Q: What surface does this nanobody cover on its target, the protein component of ribonuclease P from Clostridia?

The target sequence is: MKRCYSLKRNKEFRRVYRNGKTVGSHTLVLIYLSGRQPEKRIGFAVGKKIGSAVVRNRVKRRLREAVTPLLPEIAPGCRLIFIARLPILDASFQEIESTVRRLVQKAGLLG

The starting nanobody is: DVQLVESGGGLVQPGGSLRLSCAASESNLRPLLMAWYRQGPGEQRELVAVIIDDSFEDYADSVKGRFTISRDNAKNMVYLLMSNLRPEDTAVYYCNRRDDGPWGQGTQVTVSS

Computed backbone of the complex, before any changes:
């Protein structure tokens, strides 16, 4: 995923957490918010309950890989954060891909 | 409908600690996002802490390192552990799902010598 699509700063993450709408699934939660700027920004959050740093980094990579092909279809001007839930550890990559698409579709952000 | 009831407030000295509790009336409808807010005298209500599922927590800068949000899903409870309290933490504290649901009565925290 190109760096220009990444949420980078704690202030950006906090704005989305505080003001965004949520849609959930068994393995993931999506928080989303419309931005003032035209570019879209994507972040990933994997909490300490998911596992060790190695495990958390692996989950982040799998999420990033699942989201990357969907980027052209995601509406402009939005901010998204994908939050991992514990059952994601037992999910296949195909399940993660389908869940990512379904959550973005539920949010009305597939364009 | 889920009703949220705040408790655990009181009068405490600077440097003291309190644990606030937020009870939900229905165990079968567990919100993904729960938050604590506070409103001081003549101030706007501000976000203090947020917990999303069991996996993610975040805090306002003014309380980071001093306050801890947690939840106990078995008891359908959300907590705010407040440590090293300061006079500026004096406020009514509310928990909420950050949706359009109604606010509870809140619980008063007063930090004074």
């Amino acid at each position: 995923m190109k760096r220009c699509y990444s949420l980078k700063r704690n202030k950006e993450f906090r704005r989305v957490y505080r003001n965004g709408k949520t849609v959930g699934s068994h393995t993931l939660v999506l928080i989303y918010l419309s931005g003032r700027q035209p570019e879209k920004r994507i972040g990933f959050a994997v909490g300490k309950k998911i596992g060790s740093a190695v495990v958390r980094n692996r989950v982040k990579r799998r999420l990033r890989e699942a989201v990357t092909p969907l980027l052209p279809e995601i509406a402009p001007g939005c901010r998204l954060i994908f939050i991992a839930r514990l059952p994601i550890l037992d999910a296949s990559f195909q399940e993660i891909e389908s869940t990512v698409r379904r959550l973005v579709q539920k949010a009305g952000l597939l364009g | 409908d889920v009703q949220l009831v705040e408790s655990g407030g009181g009068l405490v000295q600077p440097g003291g600690s309190l644990r606030l509790s937020c009870a939900a009336s229905e165990s079968n409808l567990r919100p993904l996002l729960m938050a604590w807010y506070r409103q001081g005298p003549g101030e706007q209500r501000e976000l203090v802490a947020v917990i999303i599922d069991d996996s993610f927590e975040d805090y306002a800068d003014s309380v980071k390192g001093r306050f801890t949000i947690s939840r106990d899903n078995a008891k359908n409870m959300v907590y705010l552990l407040m440590s090293n309290l300061r006079p500026e933490d004096t406020a009514v504290y509310y928990c909420n799902r950050r949706d359009d649901g109604p606010w509870g009565q809140g619980t008063q925290v007063t930090v004074s010598s």

A: It covers a patch of beta strands and the helices and loops beside them. The structures and binding effects described here are all computed, and none is measured. Residues are numbered sequentially along each chain, not by an antibody scheme. Each round changes the nanobody and is compared with the reference, the best design so far.

Q: The first round makes D53Q and D54Y in the binding loop CDR2. What happens?

A: D53 lies against target R85 and forms a salt bridge with it, while D54 grazes target K49. The pair is disfavored by the calculation. No reliable pose emerges; losing the charge opposite R85 is a plausible cause, but the two changes are not separated.

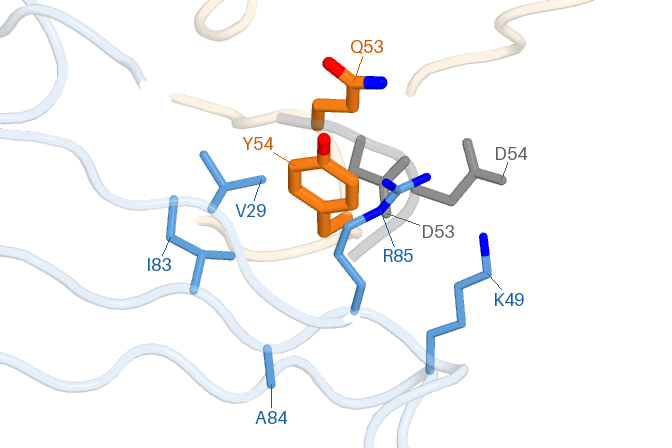
D53Q and D54Y near target K49 and R85, with old side chains gray, new ones orange and target residues blue. Dashes in these pictures mark polar contacts in a single prediction; the text follows the consensus of the predictions, so the two can differ.

Q: What about S55R alone?

A: S55 lightly contacts target G47, A84 and R85. The predicted effect is negative. The variant's placement is uncertain, but a long, positive side chain may fit poorly so close to the target's own R85.

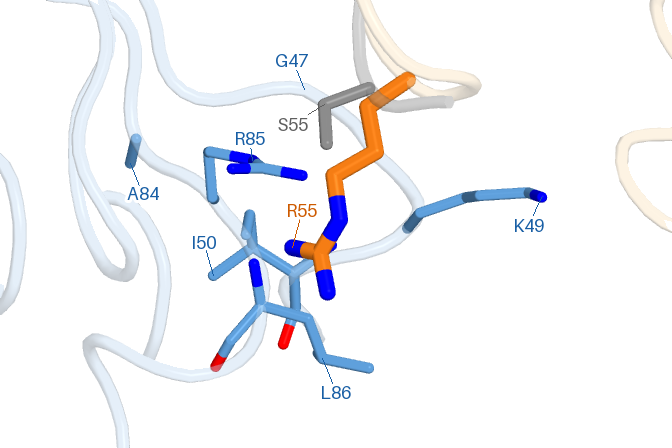
S55R laid onto the earlier pose, near target G47, A84 and R85.

Q: And I52V with D54V?

A: I52 rests on target Y17 and I83, and D54 just reaches target K49. This pair is favored by the calculation and becomes the reference. V52 sits on target V29 and I83, and the V54 backbone hydrogen-bonds to K49. Elsewhere, binder V50 meets target Y17 and binder S55 bonds to the target A84 backbone, while binder R98 stops packing against target N19. The loop may settle better onto the strands, though neither change can be credited alone.

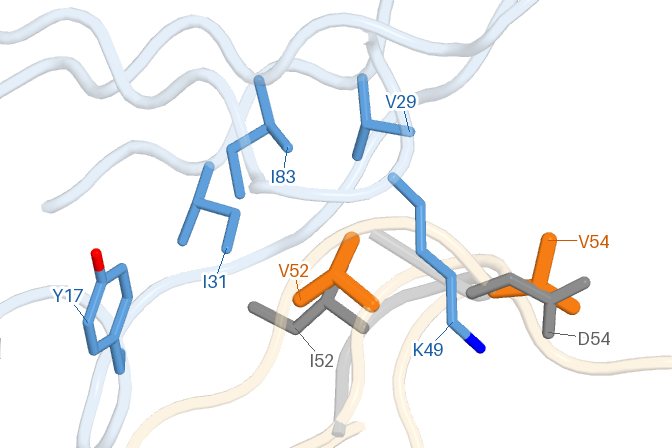
I52V and D54V with target Y17, V29, K49 and I83.

Q: How do L32D and D58V fare?

A: L32, in CDR1, contacts target V29, and D58 leans on target Y17. By the model, the variant is less likely to bind. It has no dependable pose. Putting a carboxylate against nonpolar V29 may be costly, and losing D58 could also contribute.

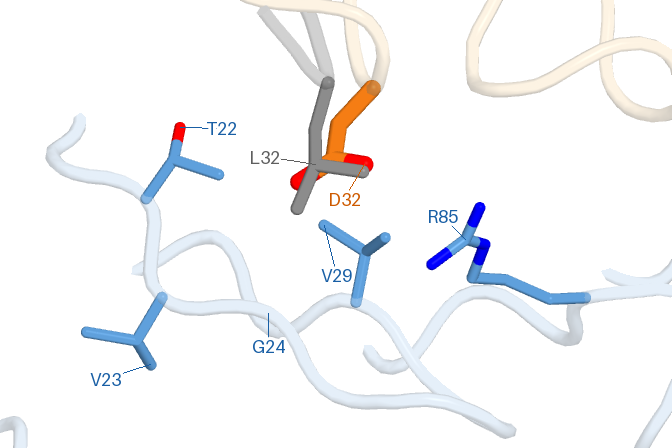
L32D beside target T22, G24 and V29.

Q: What does V52F do?

A: V52 nestles against target V29 and I83. Phenylalanine is expected to hurt badly. The complex cannot be placed with confidence, and the likely inference is that a rigid ring needs more room than this spot offers.

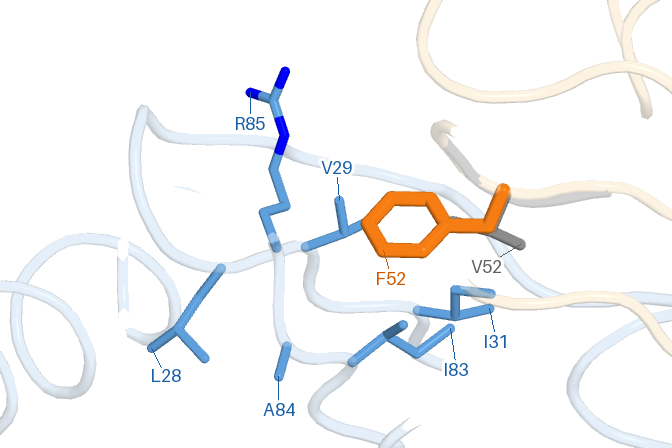
V52F laid onto the earlier pose, among target V29, I31 and I83.

Q: Suppose V52L, F56L and D99V come together?

A: V52 contacts target V29 and I83, F56 lies against target Y17, A45 and I83, and D99, in CDR3, has no stable partner. The predicted effect is strongly negative. There is no trustworthy pose to inspect. Both leucines remain hydrophobic, which suggests that shape matters too, although the third change clouds that reading.

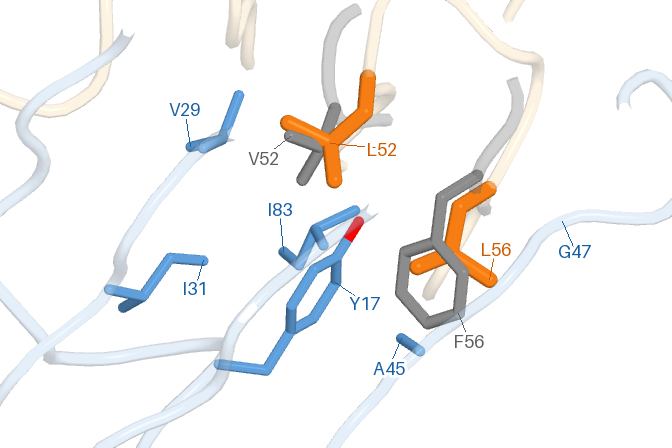
V52L and F56L with target Y17, V29, A45 and I83.

Q: What comes of L32F with V50H?

A: L32 touches target V29, and V50 touches target Y17. The calculation disfavors the pair and leaves its arrangement unresolved. Either larger side chain could crowd the interface, and histidine also brings polarity to a nonpolar contact.

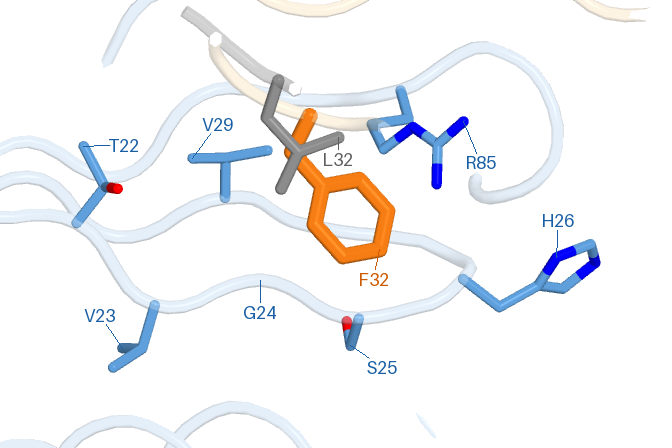
L32F near target G24, H26 and V29.

Q: How about D53Y, S55M and R98S?

A: D53 pairs with target R85, and S55 contacts target I50 and bonds to the target A84 backbone. In this reference, R98 only brushes target T22. The variant is far less likely to bind, by the model. Its contacts are uncertain, but giving up a salt bridge and a small hydrogen-bonding side chain together could account for that.

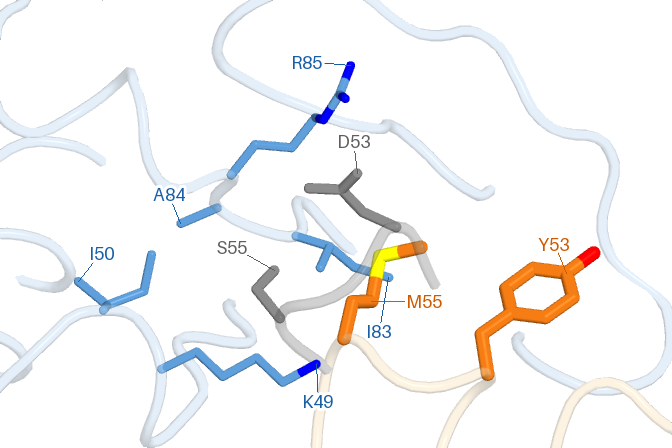
D53Y and S55M with target I50, A84 and R85.

Q: And D53E with D58S?

A: D53 holds the salt bridge to target R85, and D58 rests on target Y17. These changes are heavily disfavored by the calculation, with no clear pose. Glutamate keeps the charge, so its extra length, the loss of D58, or both may be responsible.

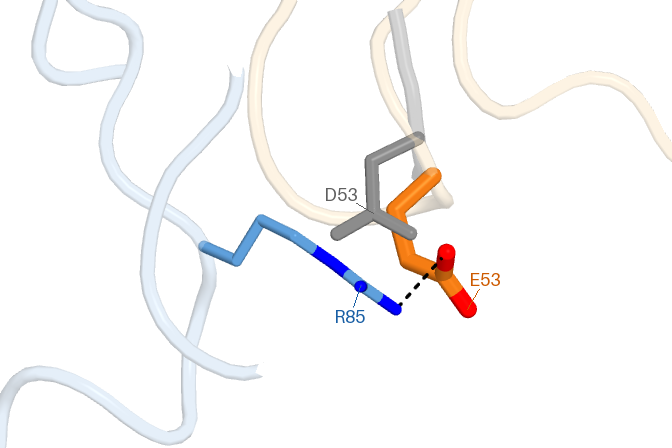
D53E beside target R85.

Q: What follows from F56A, R98I and D99G?

A: F56 covers target Y17, A45 and I83, R98 skims target T22, and D99 makes no lasting contact. The combination is expected to hurt greatly. It cannot be positioned reliably. Removing the ring probably leaves a hydrophobic gap, though the CDR3 changes may share the blame.

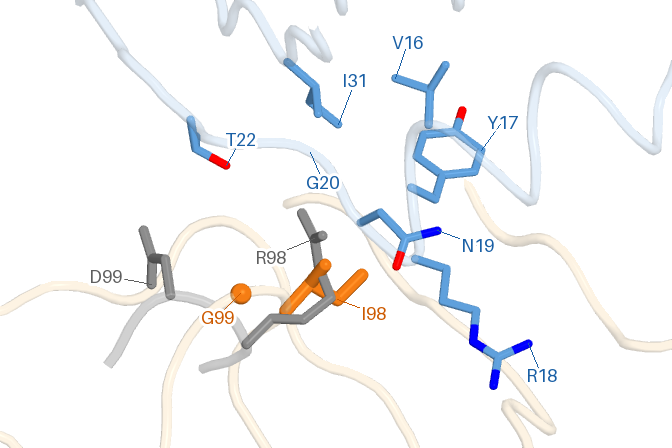
R98I and D99G near target R18, N19, G20 and T22.

Q: What about V52A and D99N?

A: V52 sits on target V29 and I83, while D99 has no regular partner. The predicted effect is large and negative. With no firm pose, one can only infer that alanine may be too short to reach those residues; the part played by D99N is unknown.

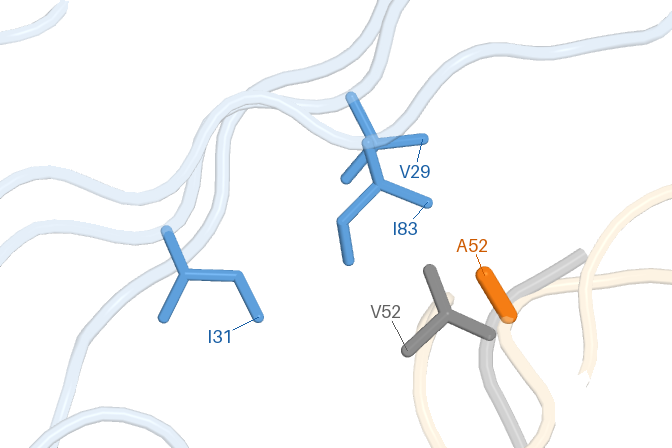
V52A among target V29, I31 and I83.

Q: And D99P by itself?

A: D99 still has no consistent contact with the target. Proline is expected to help, and it joins the reference. It makes no steady contact either, so the contacts do not explain the gain. An effect on the shape of CDR3 is possible.

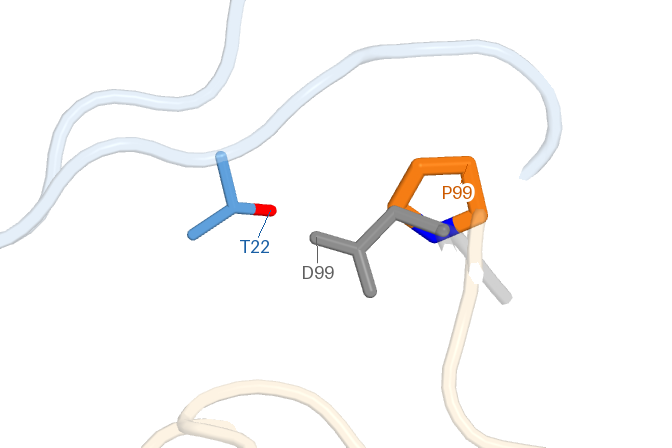
D99P with target T22.

Q: How do S55I and Y59S compare?

A: S55 hydrogen-bonds to the target A84 backbone, and Y59 grazes target R14. By the model, this design is less likely to bind. I55 contacts target K49, I50 and L86 but lacks the hydrogen bond, S59 still grazes R14, and binder D53 no longer packs against target R85. The added nonpolar contact may not repay those losses.

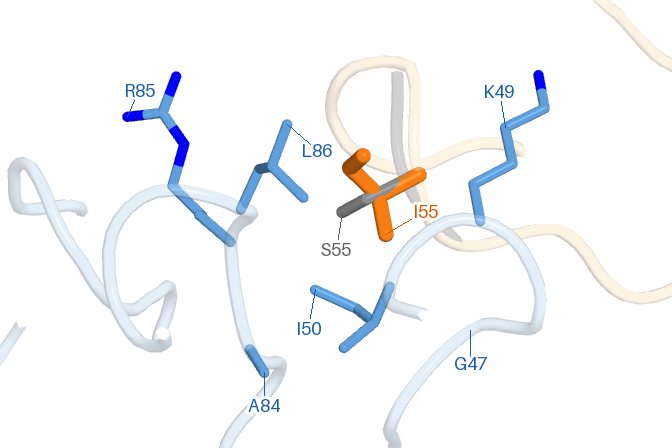
S55I among target K49, I50, A84 and L86.

Q: What does P99A do?

A: P99 has no persistent contact with the target. The predicted effect is positive, so alanine is carried forward. A99 lies against target R18, and their backbones share a hydrogen bond. Unlike proline, alanine has a backbone NH and no constraining ring, and either difference may let the loop make that bond.

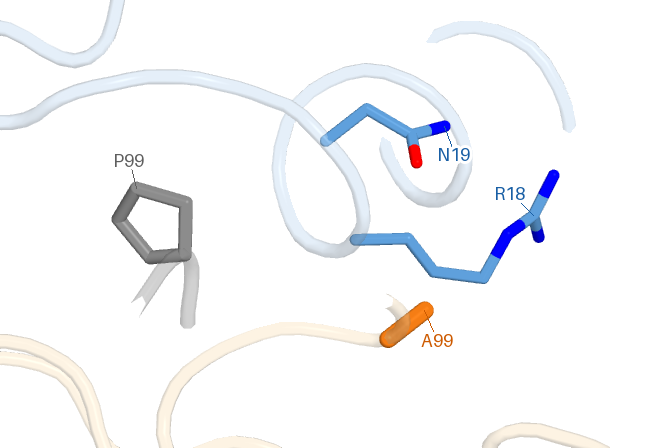
P99A near target R18 and N19, with the old binder laid onto the new pose.

Q: What about L33E and V52T?

A: L33, in CDR1, rests on target Y17 and I31, and V52 on target V29 and I83. The calculation strongly disfavors the pair, and no convincing pose appears. Threonine is about the size of valine, so the likelier problem is burying a hydroxyl, a charge, or both against a hydrophobic surface.

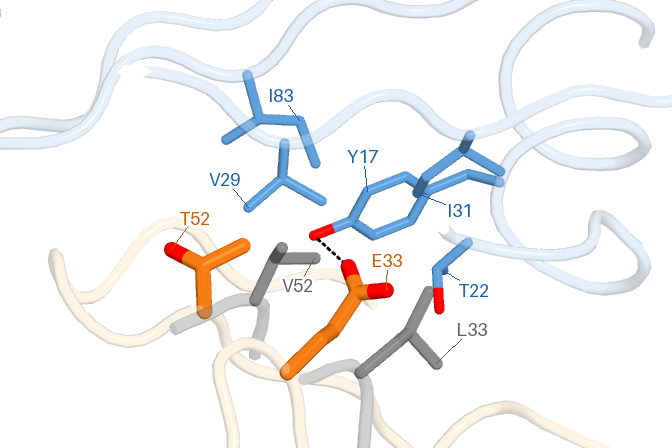
L33E and V52T with target Y17, V29, I31 and I83.

Q: And F56T, D58M and Y59M together?

A: F56 contacts target Y17, A45 and I83, D58 also touches Y17, and the Y59 backbone bonds to target R14. Binding is much less likely, by the model. The new contacts cannot be assigned. Losing the ring at 56 is again a reasonable suspect, though again it is not isolated.

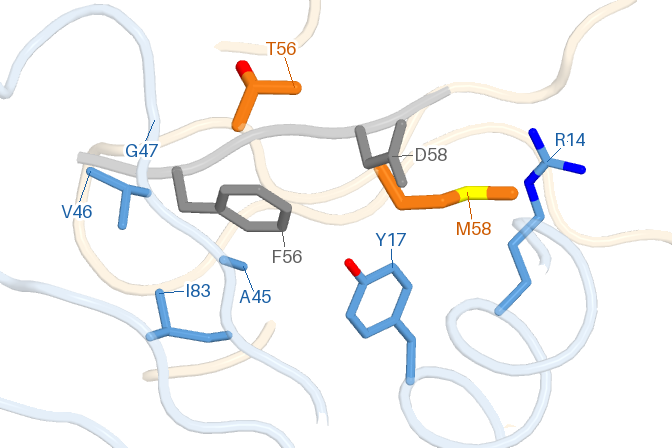
F56T and D58M laid onto the earlier pose, near target R14, Y17, A45 and I83.

Q: What happens with F56Y, R98N and D100R?

A: F56 sits on target Y17, A45 and I83, R98 lightly meets target R18, G20 and K21, and D100 has no fixed partner. The set is favored by the calculation and becomes the reference. Y56 keeps the ring's contacts and adds a hydrogen bond to Y17. N98 brushes R18, R100 bonds to the target N19 backbone, and binder D58 gains a salt bridge with target R14. Adding polar bonds while preserving the ring's packing probably helps, but the credit belongs to the set.

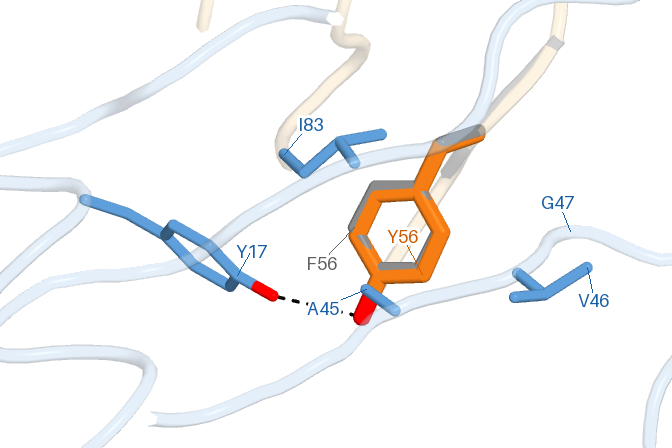
F56Y with target Y17, A45 and I83.

Q: How does G101Y fare?

A: G101, in CDR3, makes no sustained contact with the target. The change is expected to hurt severely. Y101 finds no partner either, while binder L33 loses its packing against target Y17, and framework residues Y37 and L47 lose theirs against target R18. Glycine may permit a backbone shape or a close internal fit that keeps those residues in place.

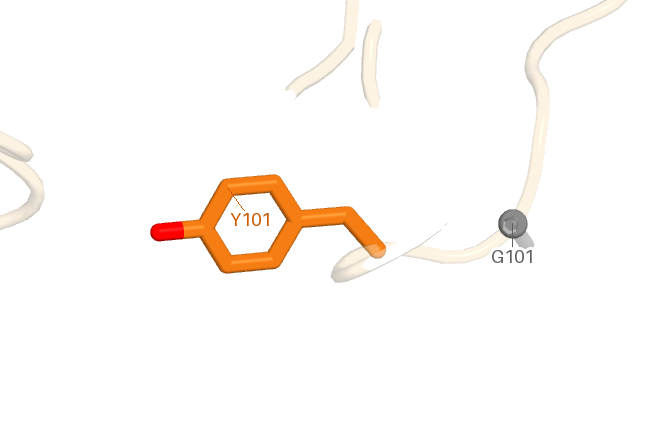
G101Y with the old binder laid onto the new pose and no target residue close enough to draw.

Q: And Y56W?

A: Y56 lies against target Y17, A45 and I83 and hydrogen-bonds to Y17. The predicted effect is negative. W56 keeps all of this and also reaches target V46 and G47, but binder L33 slips off Y17. The larger ring may win its contacts by shifting its neighbors.

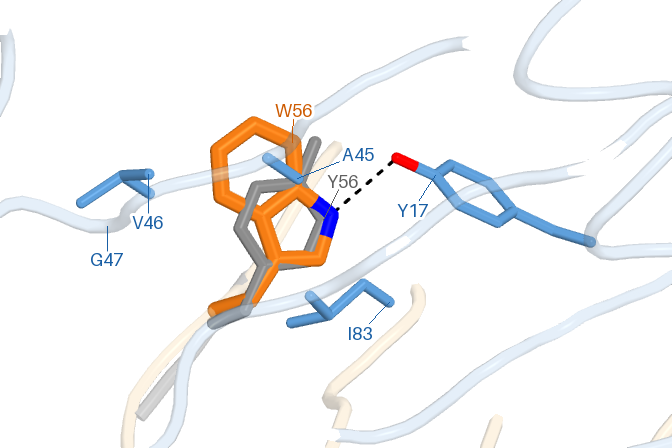
Y56W among target Y17, A45, V46, G47 and I83.

Q: Which design comes out best overall?

A: The reference from the F56Y, R98N and D100R round, which also carries I52V, D54V and D99A. The calculation favors it strongly over the start, and its interface is predicted with confidence.

Its sequence is: DVQLVESGGGLVQPGGSLRLSCAASESNLRPLLMAWYRQGPGEQRELVAVIVDVSYEDYADSVKGRFTISRDNAKNMVYLLMSNLRPEDTAVYYCNRNARGPWGQGTQVTVSS

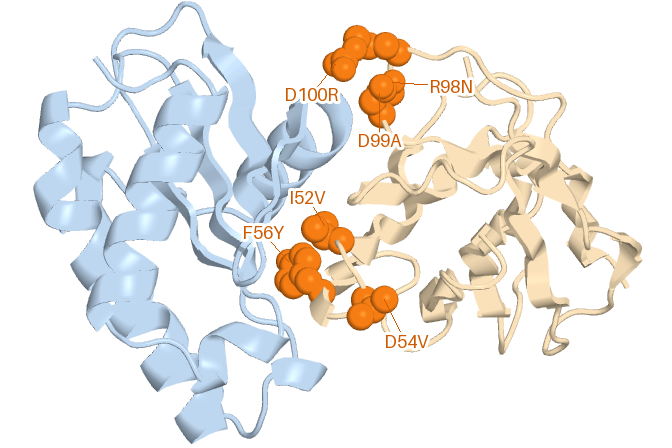
The whole final complex, with the target pale blue, the binder pale orange and side chains that differ from the start as orange spheres.

Q: So what does this target want from a binder?

A: The predictions favor a closely fitted hydrophobic center over target Y17, V29, A45 and I83. That means valine at binder position 52 and a single aromatic ring at 56, tyrosine in the best design, supported by binder L32, L33 and V50.

Around that center, they favor acids facing arginines: binder D53 opposite target R85, and binder D58 and D61 opposite target R14. Small residues suit the approaches to the target backbone, with binder S55 bonding to target A84 and binder A99 to target R18. Binder R100 reaches the backbone of target N19, while framework Y37 and L47 lie against R18.

The predictions disfavor extra bulk at binder positions 52 and 55, tryptophan at 56, and tyrosine in place of G101, even though that glycine has no steady target contact. On the weaker evidence of combined changes, they also argue against polar groups at 32, 33, 50 and 52, removing the ring at 56, and replacing D53 or D58. New contacts appear most useful when the surrounding fit is preserved.